# Nanobody substitutions against a DUF1311 domain-containing protein

The target is a DUF1311 domain-containing protein from the Pseudomonas aeruginosa group.

Target sequence: MRRLFGLLFLCATANAAEPTFIQKLDGLAAQCAVDGSRKYTEAELALRDHGESSKQYKAALGDAYTAASSCVQVSLPKGRDALRSEALKSPNLKERLADAYAAWVGYMDWLKTPHSWADDGAQKSAYETARNRLQAEIDIQ

Starting nanobody, numbered sequentially along the chain: QVQLVESGGGLVQAGGSLRLSCAASGFTISSYIIYWYRQAPGKEREWVAAIQPEVGYTEYADSVKGRFTISRDNAKNTVYLQMNSLKPEDTAVYYCYVYYDRGYWGQGTQVTVSA

In silico complex, binder last:
Amino acid sequence: MRRLFGLLFLCATANAAEPTFIQKLDGLAAQCAVDGSRKYTEAELALRDHGESSKQYKAALGDAYTAASSCVQVSLPKGRDALRSEALKSPNLKERLADAYAAWVGYMDWLKTPHSWADDGAQKSAYETARNRLQAEIDIQ
Amino acid sequence: QVQLVESGGGLVQAGGSLRLSCAASGFTISSYIIYWYRQAPGKEREWVAAIQPEVGYTEYADSVKGRFTISRDNAKNTVYLQMNSLKPEDTAVYYCYVYYDRGYWGQGTQVTVSA
């Protein structure tokens, strides 16, 4: 299985594998975590450089919240469509697919505001648990 | 305590390559997004690349796509930035950054690209 994230080597493969359902959900969550956290970093720079009361900090912080929520809003339908498609292909996995998707939605809901990684244990852990159960079911097929 | 230490900067001719390292301590990089930023003289600090180490997701600023590659070695708790086809416009102090419980910056490493 080949995984290509963030860097596409077109000359290396003409036969790049379609991402799995788990890879699609993981990729969407990773993108939103990166987008939100990057903008929050820019807000921290504005705080350091201009102060807590500055328009620069307030604007940068607003941008971080907008980026995080917009990424999740755009990504949720893509995850739902991936669920529908995968459930049609693998009806015997429907319950595990739905469980992983539901946990993923909870994790995405958490990601729609900027957070430190130290605070994300419950929702991320619930998704990882459901994802790992799904992978185990796939592996015994 | 969380620390990030960059190394590998230097002087290089345009078209050349450098590999930067960001050695992390006080936390495990496999669970956190690690970023590279840079700051040229008289400019604001700007984002360059990010890696989500667990799932391998990477993203790049448009100005460096296809030339720079971010990677990691979890056993060494280190993130790398491979910089190819360097241009004078890439001259900057390069910083790694993590948001752990708050933001942590490294001290930076100078990259200078001569024409």
């Amino acid at each position: 299985m080949r995984r290509l994230f963030g860097l596409l080597f077109l000359c290396a493969t003409a036969n790049a594998a379609e991402p799995t359902f788990i890879q699609k959900l993981d990729g969407l969550a990773a993108q939103c975590a990166v987008d939100g956290s990057r903008k929050y970093t820019e807000a921290e720079l504005a705080l350091r450089d201009h102060g807590e009361s500055s328009k620069q900090y307030k604007a940068a912080l607003g941008d971080a919240y907008t980026a995080a929520s917009s990424c999740v809003q755009v990504s949720l339908p893509k995850g739902r469509d991936a669920l529908r498609s995968e459930a049609l292909k693998s009806p015997n996995l429907k319950e595990r697919l739905a469980d992983a998707y539901a946990a993923w939605v909870g994790y995405m809901d958490w990601l729609k505001t900027p957070h430190s990684w130290a605070d994300d244990g419950a929702q991320k852990s619930a998704y990882e648990t459901a994802r790992n159960r799904l992978q185990a079911e796939i592996d015994i097929q | 305590q969380v620390q990030l230490v960059e190394s590998g900067g230097g002087l290089v001719q345009a078209g050349g390559s450098l590999r930067l390292s960001c050695a992390a301590s006080g936390f495990t990089i496999s669970s956190y997004i690690i970023y590279w930023y840079r700051q040229a003289p008289g400019k604001e600090r700007e984002w360059v690349a990010a890696i989500q180490p667990e799932v391998g997701y990477t993203e790049y600023a448009d100005s460096v796509k296809g030339r720079f590659t971010i990677s990691r070695d979890n056993a060494k708790n280190t993130v790398y930035l491979q910089m190819n086809s360097l241009k004078p416009e890439d001259t900057a102090v390069y910083y790694c950054y993590v948001y752990y419980d708050r933001g942590y910056w490294g001290q930076g490493t100078q990259v200078t690209v001569s024409a």

All structures and effects on binding reported here are computed, not measured.

## CDR2 and the target's helical face

Round 1. With Q52F, Y57F and Y97F, the nanobody is predicted to grip the target far worse than the starting design, which remains the baseline. In that design, Gln52 rests on target Ala30, Tyr57 covers target Ala30, Gln31 and Val34, and Tyr97 hydrogen-bonds to target Thr41. Phenylalanine removes the polar group at each site, but the variant has no reliable binding position from which to identify the cause.

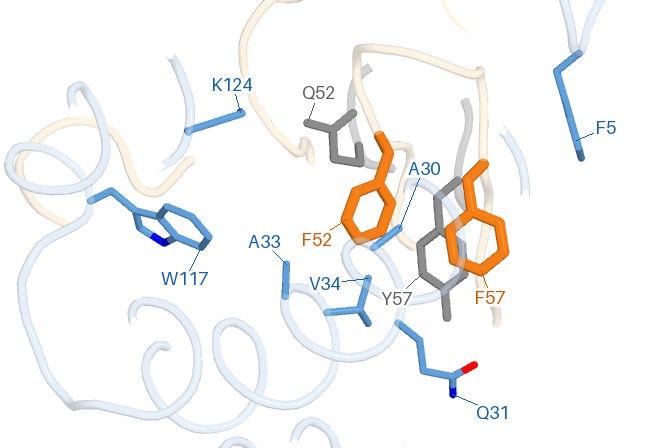
Y57F and Q52F near target Ala30, Gln31 and Val34, with old side chains gray, new ones orange and target residues blue. Dashes in these pictures mark polar contacts in a single prediction; the text follows the consensus of the predictions, so the two can differ.

Round 2. Y35R, Y57R and Y97F give a much worse predicted binder and are dropped. The model cannot place the variant with confidence. Binder Tyr35 lies against target Arg38 in the baseline, so an arginine there may suffer charge repulsion, while Arg57 would replace a ring over a partly nonpolar patch.

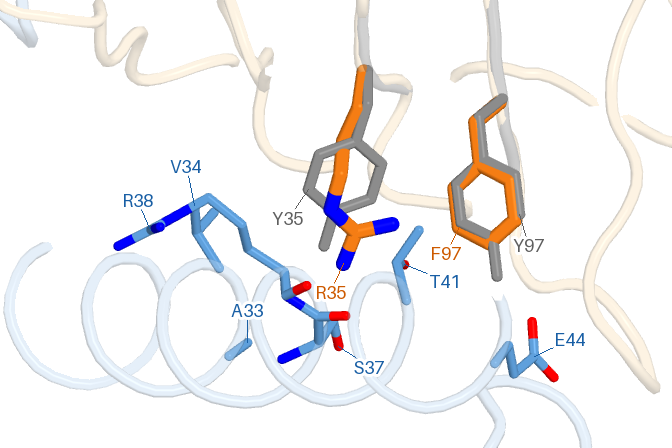
Y35R and Y97F laid onto the baseline pose, near target Arg38 and Thr41.

## CDR3 and the interface margins

Round 3. The predicted effect of P53V, D101G and G103S is a large improvement, and the variant becomes the baseline. Ser103 adds a hydrogen bond to target Glu44, and the binder's own Glu44 gains one to target His50. Position 101 trades a faint contact with target Ser116 for one with Ala118, while position 53 has no steady contact before or after. The new bonds and the removal of an aspartate near acidic target residues may help, but no substitution is isolated.

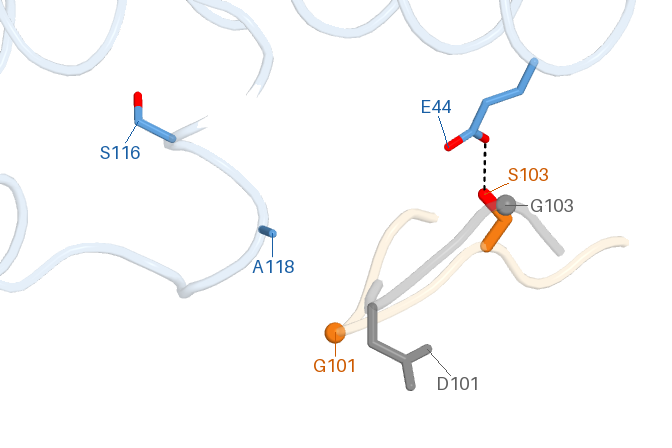
D101G and G103S with target Glu44, Ser116 and Ala118.

Round 4. The variant with G56L, T58S and G101I is computed to bind worse and is set aside. Gly56 and Gly101 graze target Phe5 and Ala118, respectively, whereas none of the new residues makes steady contact. These small differences do not explain the decline, though glycine may permit loop shapes that larger residues resist.

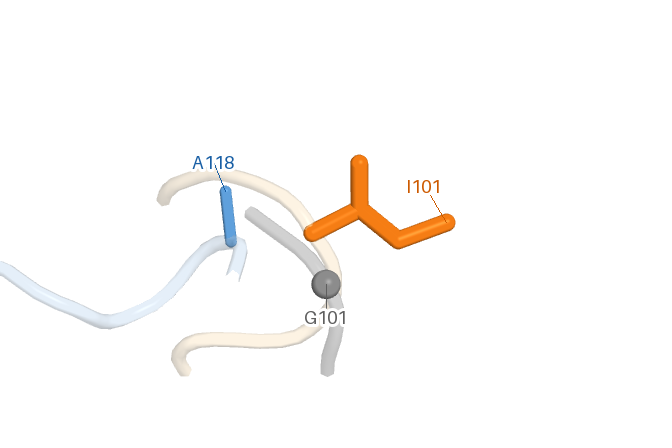
G101I beside target Ala118.

## CDR1 and CDR2 around target Ala30 and Val34

Round 5. The A50F and G56W substitutions sharply reduce predicted affinity and are discarded. Binder Ala50 only brushes target Val34, and Gly56 brushes target Phe5. Large rings may crowd these sites, but the variant's placement is too uncertain to show it.

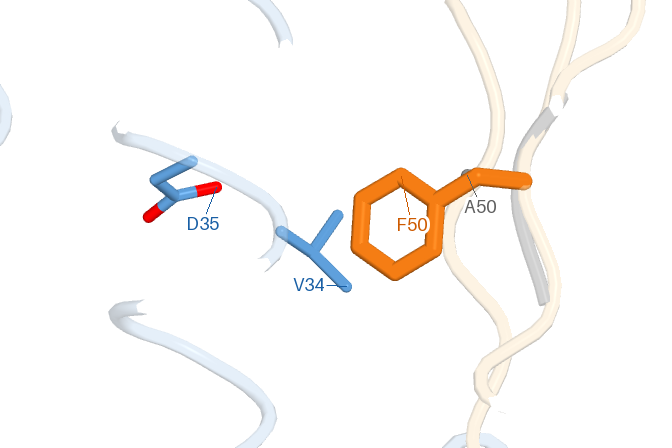
A50F laid onto the baseline pose, beside target Val34 and Asp35.

Round 6. With Y32R and Q52H, the nanobody is expected to grip the target better, and both enter the baseline. Arg32 lightly reaches target Trp117 and Ala118, where Tyr32 had no steady partner. His52 keeps the contact that glutamine made with target Ala30. A positive charge may suit the neighboring target aspartates, though the contacts alone say little about the gain.

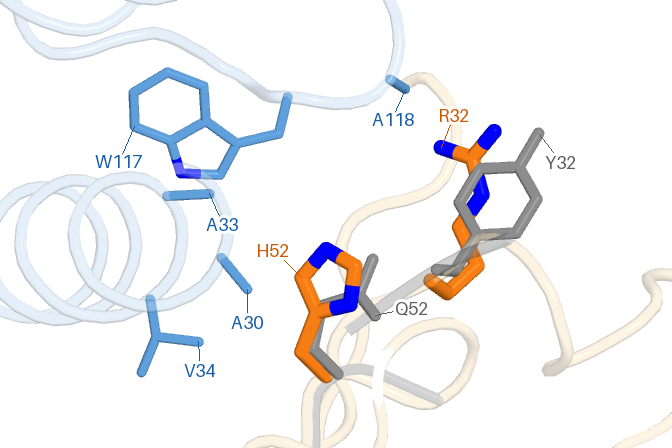
Q52H and Y32R with target Ala30, Val34, Trp117 and Ala118.

Round 7. I33Y, Y35L and V55R yield a far weaker predicted binder, so the baseline stands. No dependable complex emerges. In the baseline, Ile33 sits against target Ala33 and Val34, and Val55 against target Asp26 and Ala30, snug contacts that larger residues could disturb. Tyr35 hydrogen-bonds to target Ser37 and the backbone of Arg38, which a leucine side chain cannot do.

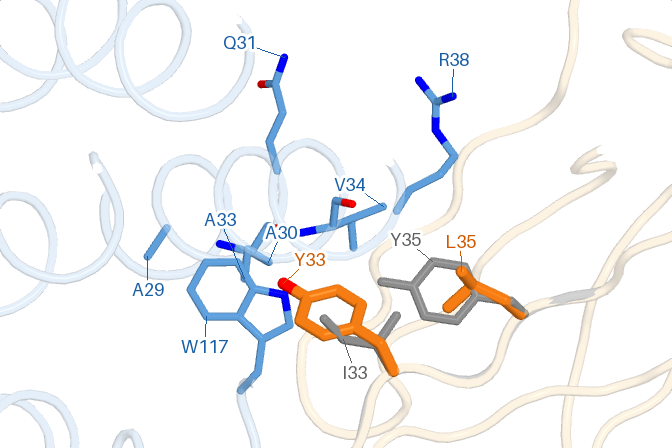
I33Y and Y35L laid onto the baseline pose, near target Ala33, Val34 and Arg38.

Round 8. Judged against the baseline, H52M, E54Q and S103H reduce predicted binding and are not kept. Met52 still meets target Ala30, but Gln54 gives up the salt bridge to target Arg131, along with an unfavorable proximity to Glu128. His103 leans on target Glu44 without the serine's hydrogen bond. Binder Val55 also loses its hold on target Asp26 and Ala30, so several losses could contribute.

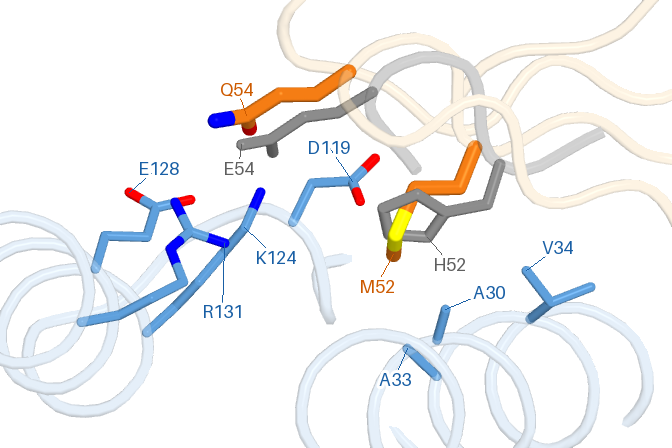
H52M and E54Q with target Ala30, Lys124, Glu128 and Arg131.

## Aromatic and charged positions across the helical face

Round 9. The computed verdict on Y57F, E59T and Y97W is detrimental, leaving the baseline unchanged. Phe57 covers the same target residues as tyrosine, and Thr59 removes a negative charge near target Asp35. Trp97 touches target Thr41 without the former hydrogen bond, and binder Glu54 loses its bridge to target Arg131. Any benefit from reduced repulsion appears to be outweighed.

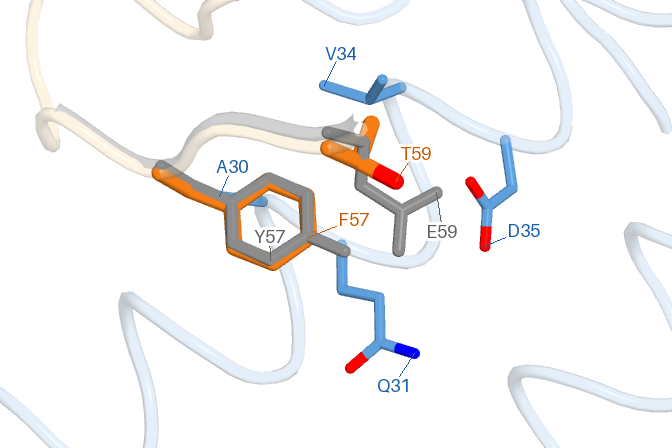
Y57F and E59T with target Ala30, Gln31, Val34 and Asp35.

Round 10. The R32T, Y35R and V55I substitutions greatly lower predicted affinity and are rejected. Thr32 loses the light contacts with target Trp117 and Ala118, while Ile55 keeps valine's partners. Arg35 still bonds to target Ser37 and lies against Arg38, but lacks tyrosine's bond to the Arg38 backbone. The binder shifts, and its Glu44 loses the bond to target His50. As in round 2, adjacent arginines are a plausible liability.

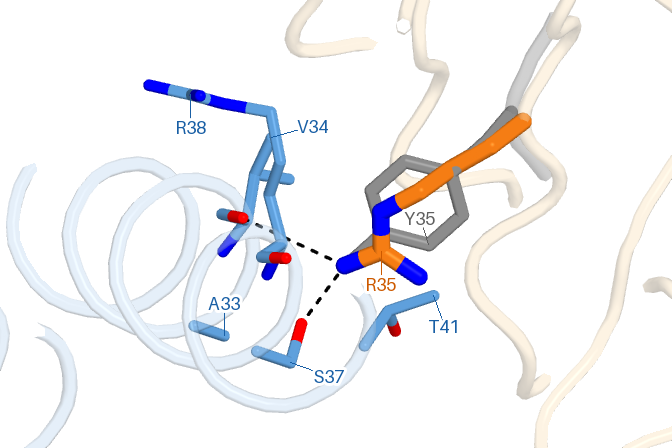
Y35R near target Ser37, Arg38 and Thr41.

## Contacts with the target's Trp117 loop and nearby helices

Round 11. With S31T, E54S and Y99K, the modelled grip is about the same, and the baseline is retained. Thr31 skims target Lys124 as serine did, and Ser54 loses both the Arg131 bridge and the proximity to Glu128. Lys99 exchanges tyrosine's contacts with target Ser116 and Ala118 for a salt bridge to target Glu44. Gains and losses may cancel, and the Arg131 bridge appears dispensable in this combination.

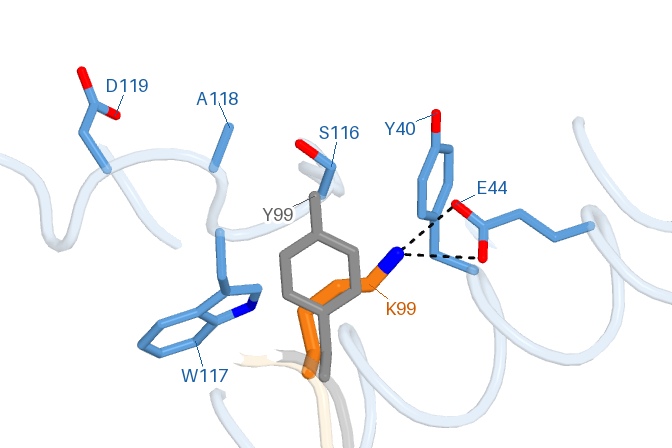
Y99K with target Glu44, Ser116, Trp117 and Ala118.

Round 12. H52Y and Y99N make a worse predicted binder and are not adopted. Tyr52 extends from target Ala30 to Ala33 and Val34 and hydrogen-bonds to target Tyr107 and Lys124. Asn99 touches target Ser116 and Trp117, swapping tyrosine's bond to Ser116 for one to the Trp117 backbone. The added contacts do not account for the decline, although binder Val55 loses target Ala30, perhaps displaced by the larger Tyr52.

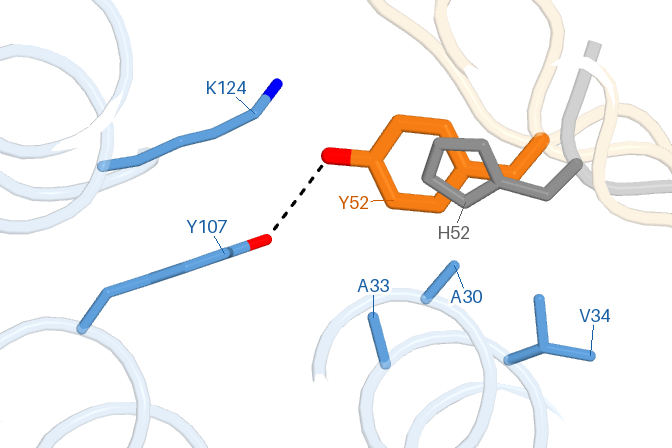
H52Y with target Ala30, Val34, Tyr107 and Lys124.

Round 13. The predicted effect of A50S and V55A is a large reduction in binding, and neither is carried forward. Ser50 keeps a marginal contact with target Val34 and adds one with Arg38. Ala55 loses target Asp26 and scarcely reaches Ala30, while binder Tyr35 loses its bond to target Ser37. Shortening position 55 probably weakens packing, though the polar serine may share responsibility.

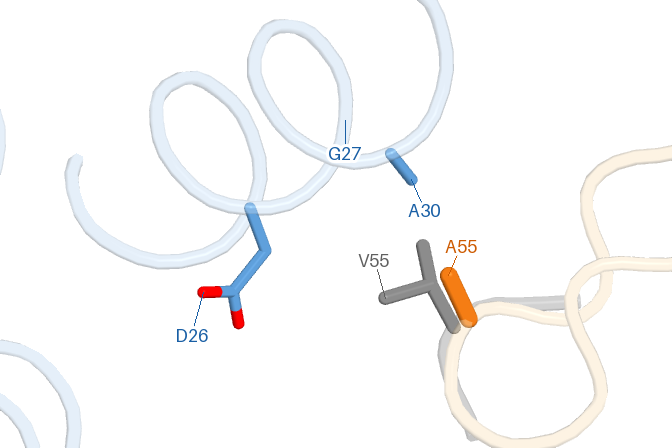
V55A near target Asp26, Gly27 and Ala30.

Round 14. The variant with I34M, Y97H and Y99I is computed to bind better and becomes the baseline. Position 34 has no steady target contact in either form. His97 stays against target Thr41 without tyrosine's hydrogen bond, so that bond appears nonessential. Ile99 leaves target Ser116 and Ala118 to nestle against Tyr40 and Trp117, whose rings suit a nonpolar partner. Binder Arg32 also gains a salt bridge to target Asp120. Either new interaction could contribute.

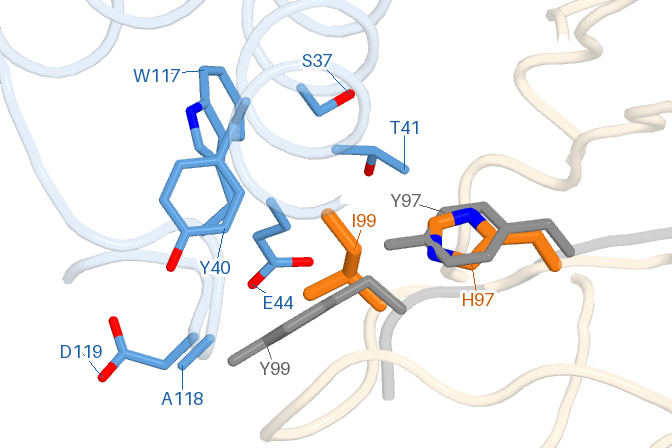
Y99I and Y97H with target Tyr40, Thr41 and Trp117.

## CDR2 beside target Val34 and Asp35

Round 15. The A50W, H52W and E59Y substitutions strongly reduce predicted affinity, and the baseline holds. In the baseline, Ala50 grazes target Val34, His52 meets target Ala30, and Glu59 lies near the like-charged target Asp35. The variant finds no credible binding position. Crowding by the larger rings is plausible but cannot be confirmed.

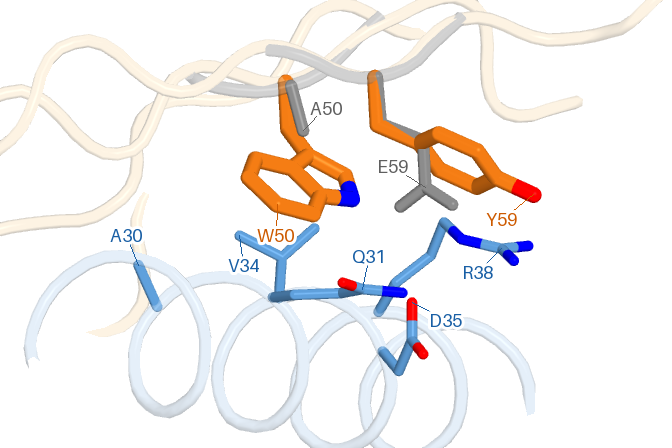
E59Y and A50W laid onto the baseline pose, near target Val34, Asp35 and Arg38.

## The resulting interface

The best design comes from round 14 and carries Y32R, I34M, Q52H, P53V, Y97H, Y99I, D101G and G103S. It is predicted to bind far better than the start, with a confidently modelled interface.

Final sequence: QVQLVESGGGLVQAGGSLRLSCAASGFTISSRIMYWYRQAPGKEREWVAAIHVEVGYTEYADSVKGRFTISRDNAKNTVYLQMNSLKPEDTAVYYCHVIYGRSYWGQGTQVTVSA

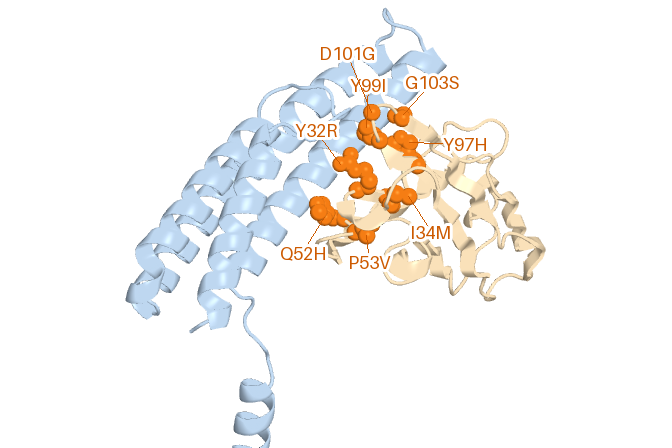
The final complex, with the target pale blue, the binder pale orange and side chains that differ from the start as orange spheres.

The predictions favor close-fitting coverage of the target helix from Asp26 to Leu45, although individual preferences are inferred because every round combines substitutions. Binder Ile33 and Val55 supply compact nonpolar contacts, His52 a modest ring against target Ala30, and Tyr57 a broader one over Ala30, Gln31 and Val34. Binder Tyr35 combines packing and hydrogen bonding at target Ser37 and Arg38. Further along, binder Trp47 meets target Arg38, His97 meets Thr41, and Tyr37 and Trp105 cover Thr41 and Leu45.

Around this core, the models favor nonpolar Ile99 against target Tyr40 and Trp117, and positive Arg32 near target Asp120. They also favor Gly101, whose backbone bonds to that of target Ala118, and a small hydrogen-bond donor, Ser103, at target Glu44.

The predictions argue against arginine facing target Arg38 and large aromatics at binder positions 50 and 52. Every variant that replaces Tyr35, Ala50, Val55 or Tyr57 is predicted to bind worse, so these are best preserved. Extra contacts or the removal of a like charge do not by themselves ensure a better predicted binder.